Q: What is the target, and where does the binder sit?

A: It is a DUF4242 domain-containing protein from Candidatus Curtissbacteria, or possibly one domain of it. The site is mostly a face of strands, bordered by loops and a helix.

Q: Here is the target sequence: MPFFIGVHKFPQALSDEEIEGKWAKYKQSCATLGIKPVKLHYNGAKASAFCETEASSEEEVTKAHEAAGLTVDEVIETKAAAKI

And the starting 73-residue minibinder: MSEKDKKAFSNFIQTFGDFLDEMDEDGNPESYKKEFEATAEQVKKNHSPKLADYVDMGLDMFDEVVERRKKES

Co-folded model of the target and the binder:
């Protein structure tokens, strides 16, 4: 199953709680859509995050964000599990 | 983003995750930090400014984790 990175540049710095709350909402949306939220990497002080999702398509990742009421700046298909 | 950029980003993200996992197990963050920074520099030199920006975001996130690990030890 393909792997996707959501790039997030927030308009202002966020607390750890704010970011973790957004991640929790996203995980619920992913469960509803049947896709796997893998990891979140973030720096709230720098207003930035990378979210990692295992899904069949970029559209599923975009829909999961929309369903959670979240924005994402870019969704990039990656092969992060492949080391060549 | 070009196919070259997407592949490089994929490798960068995988390296980032692998180093975070290994730091949790190994407890020697300095060697992973230097290696990760070297990887990031190569990507920035050989790829688009857009990808370079994303790589810098990853470096900032990596530095936060390393700093947190230092304070906990």
């Amino acid at each position: 199953m393909p792997f996707f990175i959501g790039v997030h540049k927030f308009p202002q710095a966020l607390s750890d709680e704010e970011i973790e709350g957004k991640w929790a909402k996203y995980k619920q949306s992913c469960a509803t859509l049947g896709i796997k939220p893998v990891k979140l990497h973030y720096n709230g002080a720098k207003a930035s995050a990378f979210c990692e999702t295992e899904a069949s398509s970029e559209e599923e990742v975009t829909k999961a964000h929309e369903a959670a009421g979240l924005t994402v700046d870019e969704v990039i298909e990656t092969k992060a599990a492949a080391k060549i | 983003m070009s196919e070259k950029d997407k592949k490089a980003f994929s490798n960068f993200i995988q390296t980032f995750g692998d180093f975070l996992d290994e730091m949790d197990e190994d407890g020697n963050p300095e060697s992973y930090k230097k290696e990760f920074e070297a990887t990031a520099e190569q990507v920035k030199k050989n790829h688009s400014p857009k990808l370079a920006d994303y790589v810098d975001m990853g470096l900032d996130m990596f530095d936060e984790v390393v700093e947190r690990r230092k304070k906990e030890s």

How do they meet?

A: The binder lays its first and third helices across the target's Ile5, Val7, Phe50 and Ile76, with salt bridges to the target's Lys9, Asp16 and Glu74. All structures and outcomes here are computed, not measured, and may be mistaken. Each round changes the incumbent, the best binder so far.

Q: What comes of arginine in place of Ser10, in the first helix?

A: Predicted affinity increases, making this the incumbent. Serine touches the target's Thr78 and hydrogen-bonds to its Lys79 backbone. Arginine gives up that bond but also reaches the target's Phe3, so its length may be what helps.

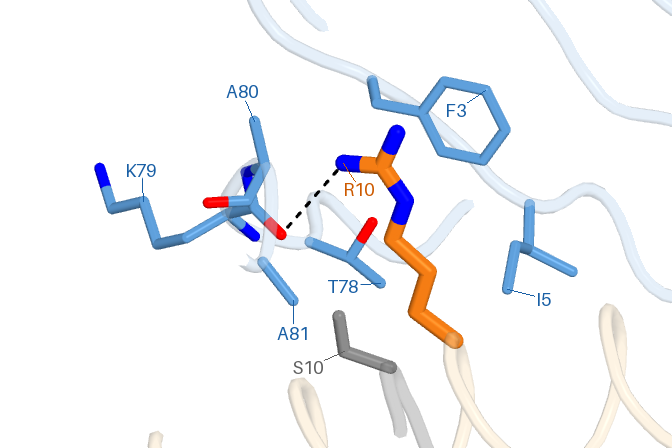
Arginine in place of Ser10 near target Phe3 and Thr78, with the old side chain gray, the new orange and target residues blue. These views use one predicted model apiece and draw its polar contacts as dashes; a bond that most other predictions lack is treated as absent in the text.

Q: And aspartate in place of Gln14, on the same helix?

A: It ranks about the same, so the incumbent stays. Glutamine has no consistent partner to lose, and aspartate's negative charge near the target's Glu52 seems tolerated.

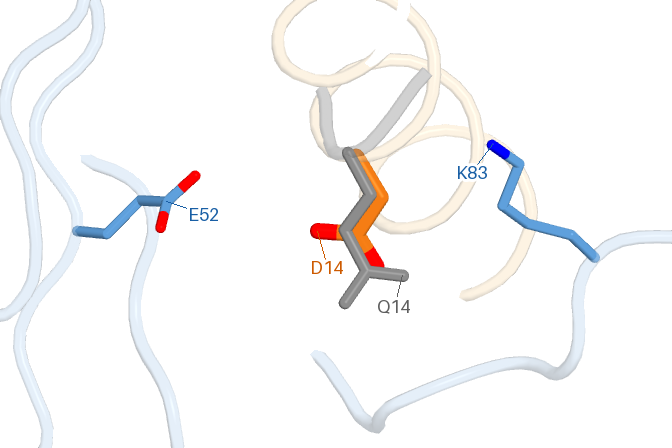
Aspartate in place of Gln14, with target Glu52 and Lys83.

Q: What about leucine in place of Gly17, a turn further along?

A: This is expected to reduce affinity and is dropped. Glycine only grazes the target's His41, while leucine meets His41, Glu52 and Ala81. However, the binder shifts and its Phe9 leaves the target's Ile5, so the added bulk may cost packing elsewhere.

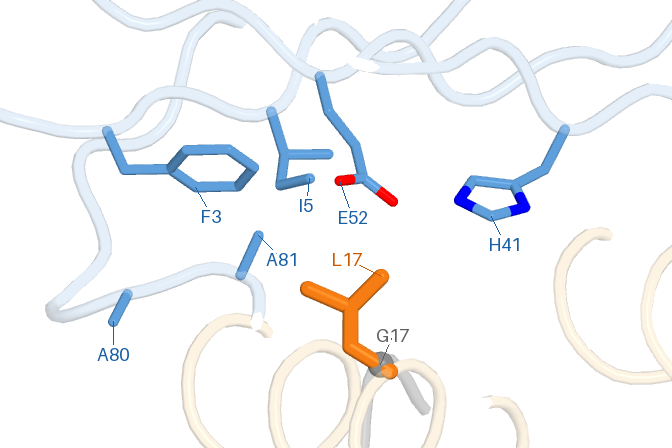
Leucine in place of Gly17 near target His41, Glu52 and Ala81, with the old binder overlaid on the new pose.

Q: Suppose serine goes in place of Phe9, glutamate in place of Phe16 and phenylalanine in place of Tyr54?

A: The design is far less likely to bind, by the model, and is discarded without a reliable placement. In the incumbent, Phe9 covers the target's Ile5, Val7, Phe50 and Ile76, Phe16 meets its His41, and Tyr54 hydrogen-bonds to its Glu74. Trading aromatic rings for polar groups plausibly undermines the greasy core.

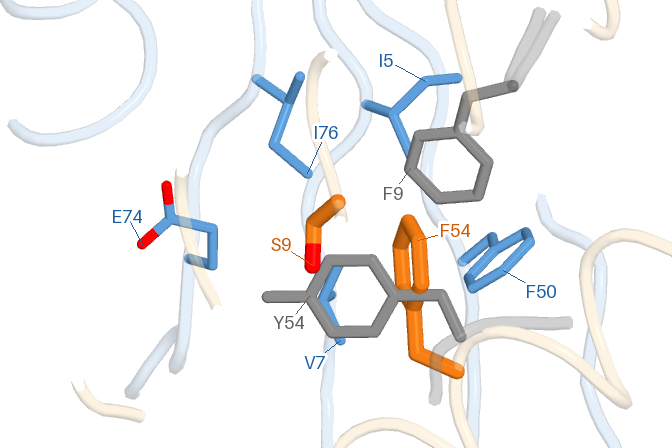
Serine in place of Phe9 and phenylalanine in place of Tyr54, with target Ile5, Val7, Phe50 and Glu74.

Q: How about leucine in place of each of Arg10, Tyr54 and Met61?

A: Predicted affinity decreases sharply, and the incumbent stands. No trustworthy complex emerges to explain it. Leucine may fit poorly where Tyr54 covers the target's Val7 and Ile76, or where Met61 lies along its Tyr42, Ser48 and Phe50.

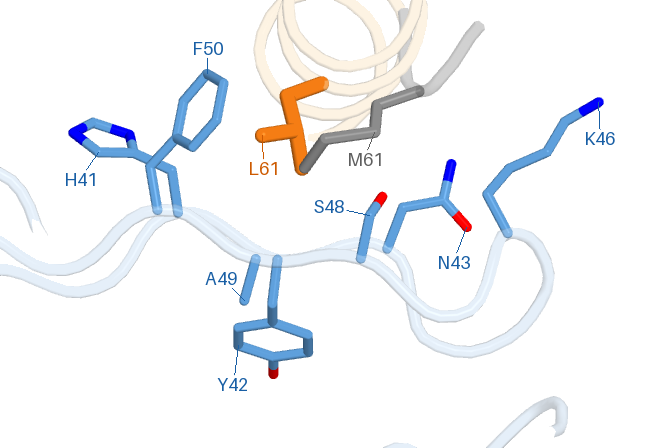
Leucine in place of Met61, with target Tyr42, Ser48 and Phe50.

Q: What follows from leucine in place of Gly17, arginine in place of Lys50 and isoleucine in place of Met61?

A: The combination ranks better and becomes the incumbent. The binder shifts, with Leu17 now against the target's Ile5 and Glu52. Arg50 preserves the salt bridge to the target's Glu74, and Ile61 trades the target's Asn43 for His41 and Ala49. Since Leu17 alone ranks worse, its companions seem to matter, but neither can be singled out.

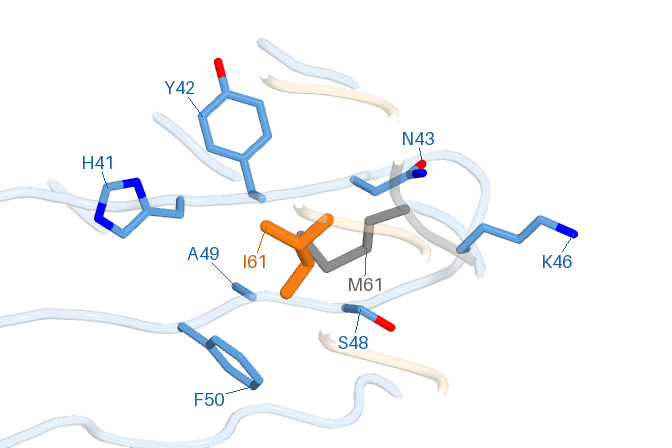
Isoleucine in place of Met61, with target His41, Tyr42, Ala49 and Phe50.

Q: What does arginine in place of Lys6 do, early in the first helix?

A: It is predicted to be harmless, but no gain, and is not kept. Lysine skims the target's Glu74, whereas arginine forms a salt bridge there and bonds to the target's Val75 backbone. The binder's Gln14 loses a hydrogen bond, perhaps offsetting this.

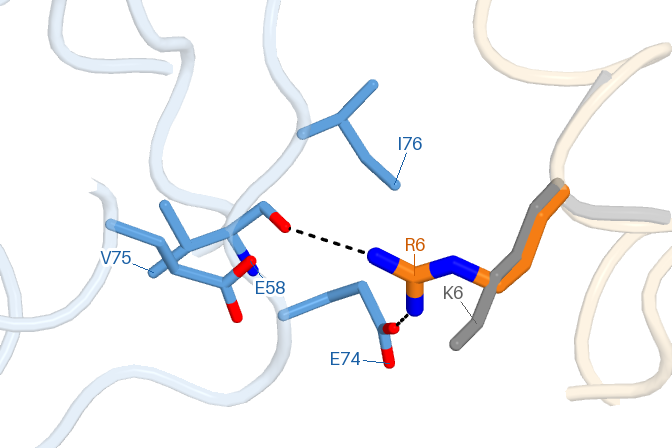
Arginine in place of Lys6, with target Glu74 and Val75.

Q: In the third helix, what about tyrosine in place of Arg50, methionine in place of Tyr54 and glutamate in place of Met57?

A: These are expected to reduce affinity greatly and are dropped. The binder's position becomes uncertain. The changes remove the groups bonding to the target's Glu74 and introduce charge where Met57 covers its Val7, and either could be costly.

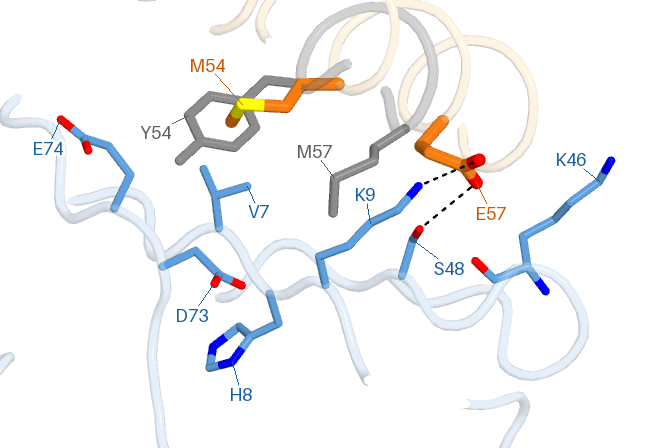
Methionine in place of Tyr54 and glutamate in place of Met57, with target Val7, Lys9 and Glu74.

Q: And methionine in place of Gln14, phenylalanine in place of Tyr54 and asparagine in place of Met57?

A: The design ranks worse, leaving the incumbent unchanged. Met14 swaps a bond to the target's Ala80 backbone for contact with Thr78, and Phe54 cannot hydrogen-bond to the target's Glu74. Short, polar Asn57 keeps the target's Ser48 but loses Val7 and Lys9, a plausible cost.

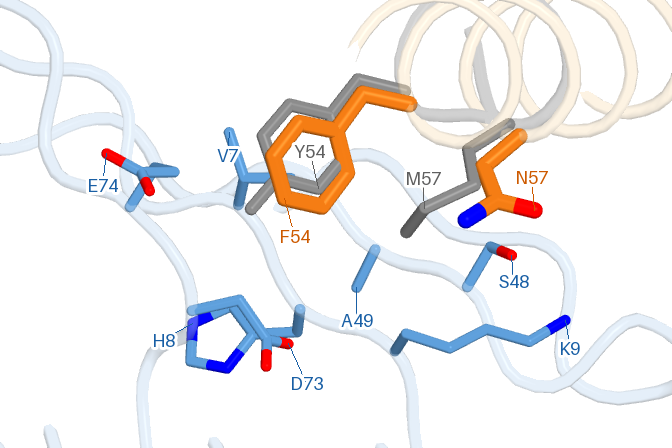
Phenylalanine in place of Tyr54 and asparagine in place of Met57, with target Val7, Ser48 and Glu74.

Q: How does leucine in place of Phe16 fare?

A: It is predicted to be harmful and is set aside. Phenylalanine spans the target's His41 and Phe50, while leucine reaches only Phe50. The broad ring seems better suited to covering both.

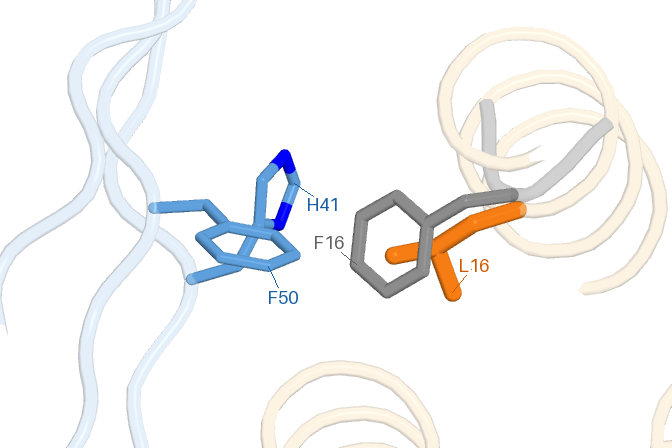
Leucine in place of Phe16, with target His41 and Phe50.

Q: What of asparagine in place of Asp18, with isoleucine in place of Met57?

A: By the model, this is more likely to bind, and it becomes the incumbent. Ile57 keeps the target's Lys9 and exchanges Val7 and Ser48 for Phe50, a natural partner for a hydrophobic side chain. Position 18 has no lasting contact either way, though removing its charge could contribute.

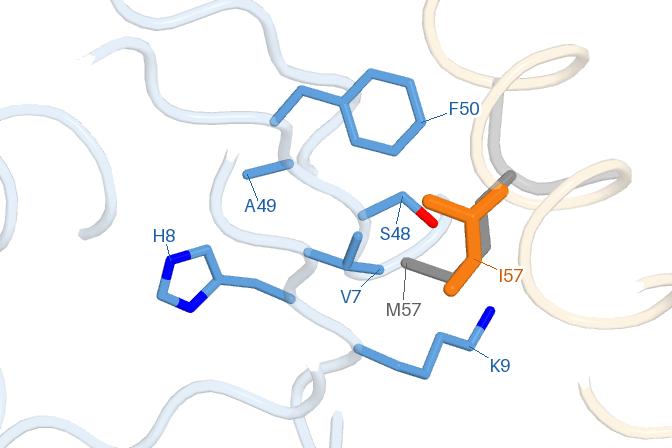
Isoleucine in place of Met57, with target Val7, Lys9 and Phe50.

Q: Now arginine in place of Lys6, aspartate in place of Gln14 and alanine in place of Glu64?

A: Predicted affinity holds level, so none is kept. Arg6 again bridges to the target's Glu74, Asp14 hydrogen-bonds to its Thr78, and Ala64 removes a like charge near its Asp16. The contacts do not explain why this brings no gain.

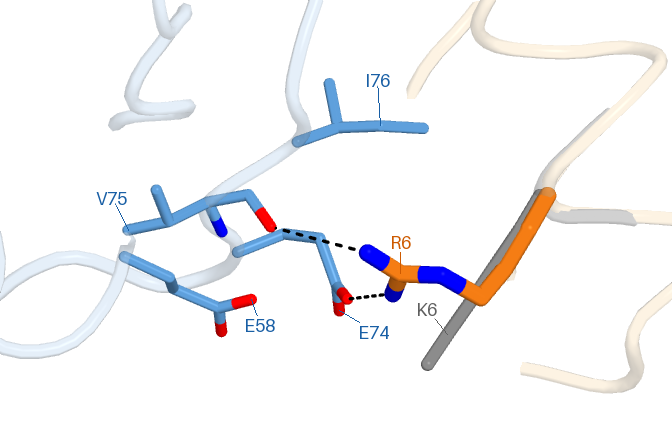
Arginine in place of Lys6, with target Glu74, Val75 and Ile76.

Q: What about glutamate in place of Gln14 and alanine in place of Leu17?

A: Predicted affinity decreases, and the incumbent remains. Both original residues touch the target only lightly. Glu14 finds no partner, Ala17 meets the target's Ala82, and the binder's Phe16 loses the target's His41, which may account for the decline.

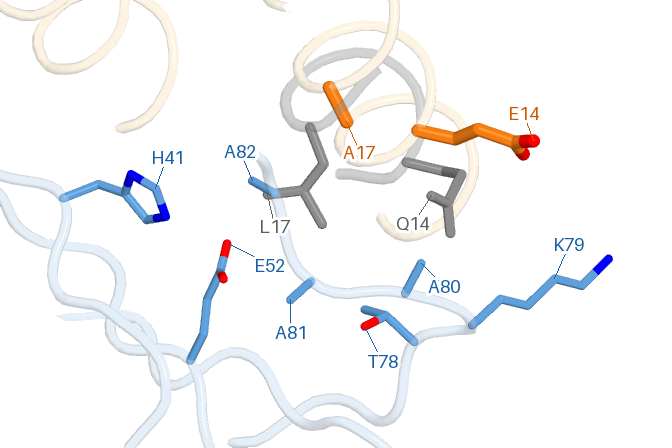
Glutamate in place of Gln14 and alanine in place of Leu17, with target His41, Thr78 and Ala82.

Q: And tyrosine in place of Met1, at the binder's tip, with isoleucine in place of Arg10?

A: The pair ranks worse and is dropped. Tyrosine meets the target's Glu74 as methionine does. Isoleucine keeps the target's Ile76 but loses Glu77, so arginine's reach or charge may be missed.

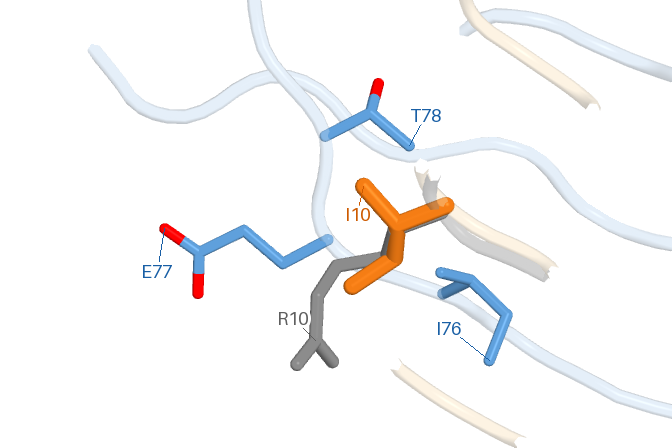
Isoleucine in place of Arg10, with target Ile76, Glu77 and Thr78.

Q: What happens with aspartate in place of Leu20, in the first helix?

A: It is expected to reduce affinity and is not adopted. Leucine rests against the target's His41, while aspartate instead pairs with its Lys39. An exposed salt bridge, competing with water, probably cannot repay the lost packing.

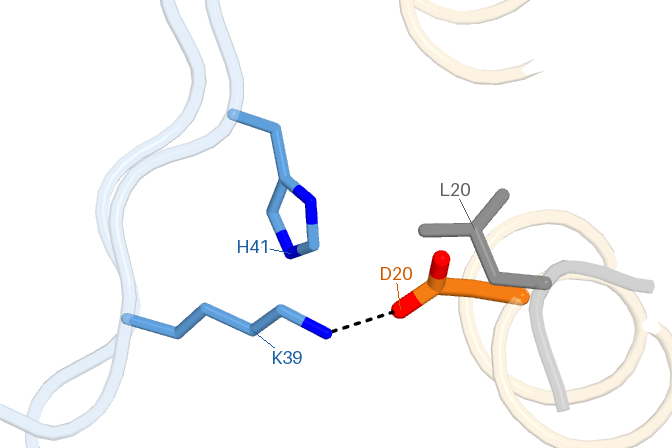
Aspartate in place of Leu20, with target Lys39 and His41.

Q: How does aspartate in place of Gln14 do alone in this incumbent?

A: Its ranking is essentially unchanged, so glutamine stays. Both residues merely brush the target's Thr78 and Lys79, suggesting little depends on this swap.

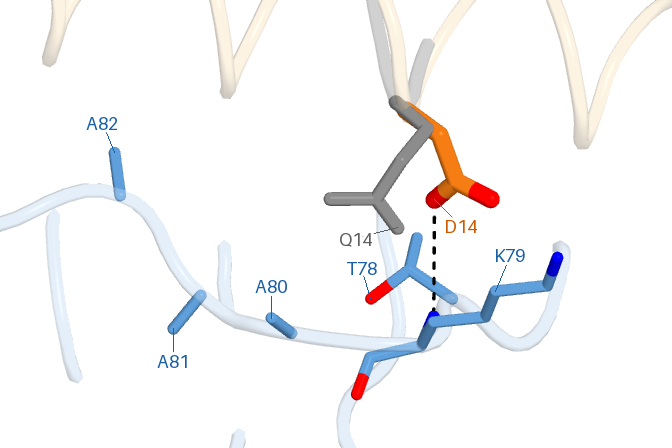
Aspartate in place of Gln14, with target Thr78, Lys79 and Ala80.

Q: And phenylalanine in place of Tyr54, by itself?

A: It is predicted to be harmless, with no advantage, so tyrosine stays. The hydrogen bonds to the target's Asp73 backbone and Glu74 vanish, as does the binder's Arg50 salt bridge, but the ring still covers the target's Val7. The hydroxyl looks dispensable, which points toward the companion changes in the earlier Phe54 designs.

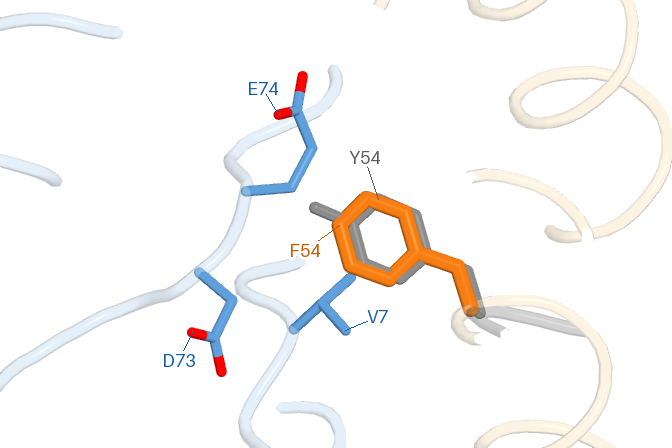
Phenylalanine in place of Tyr54, with target Val7, Asp73 and Glu74.

Q: Which design comes out best?

A: The one carrying Arg10, Leu17, Asn18, Arg50, Ile57 and Ile61. It ranks far better than the start, and its predicted interface is confident.

Its sequence is: MSEKDKKAFRNFIQTFLNFLDEMDEDGNPESYKKEFEATAEQVKKNHSPRLADYVDIGLDIFDEVVERRKKES

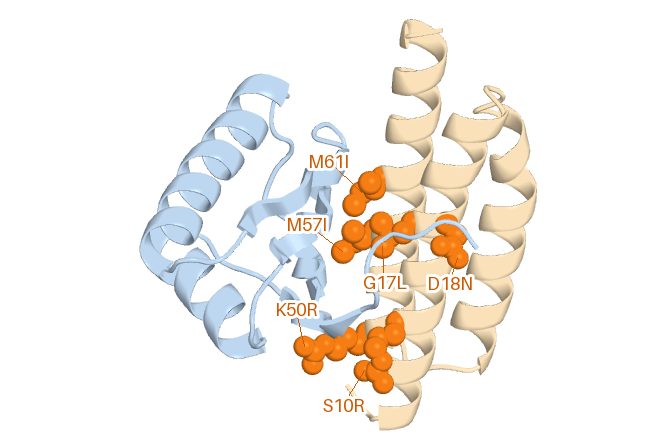
The final complex, with the target pale blue, the binder pale orange and changed side chains as orange spheres.

Q: So what does this target want from a binder?

A: The predictions favor a hydrophobic core, with the binder's Phe9, Ile13, Ile57 and Ile61 gathered around the target's Phe50. They favor an aromatic ring at binder position 16 and leucine at 20 against the target's His41, and tyrosine or phenylalanine at 54 over its Val7. At the edge, arginine suits position 10, while the binder's Arg50 and Arg68 pair with the target's Glu74 and Asp16, though extra salt bridges bring no reliable gain.

They disfavor shrinking Phe16, putting aspartate at 20, or adding leucine at 17 on its own. Polar residues at 9, 16 and 57 also look best avoided, although that evidence comes only from combined changes.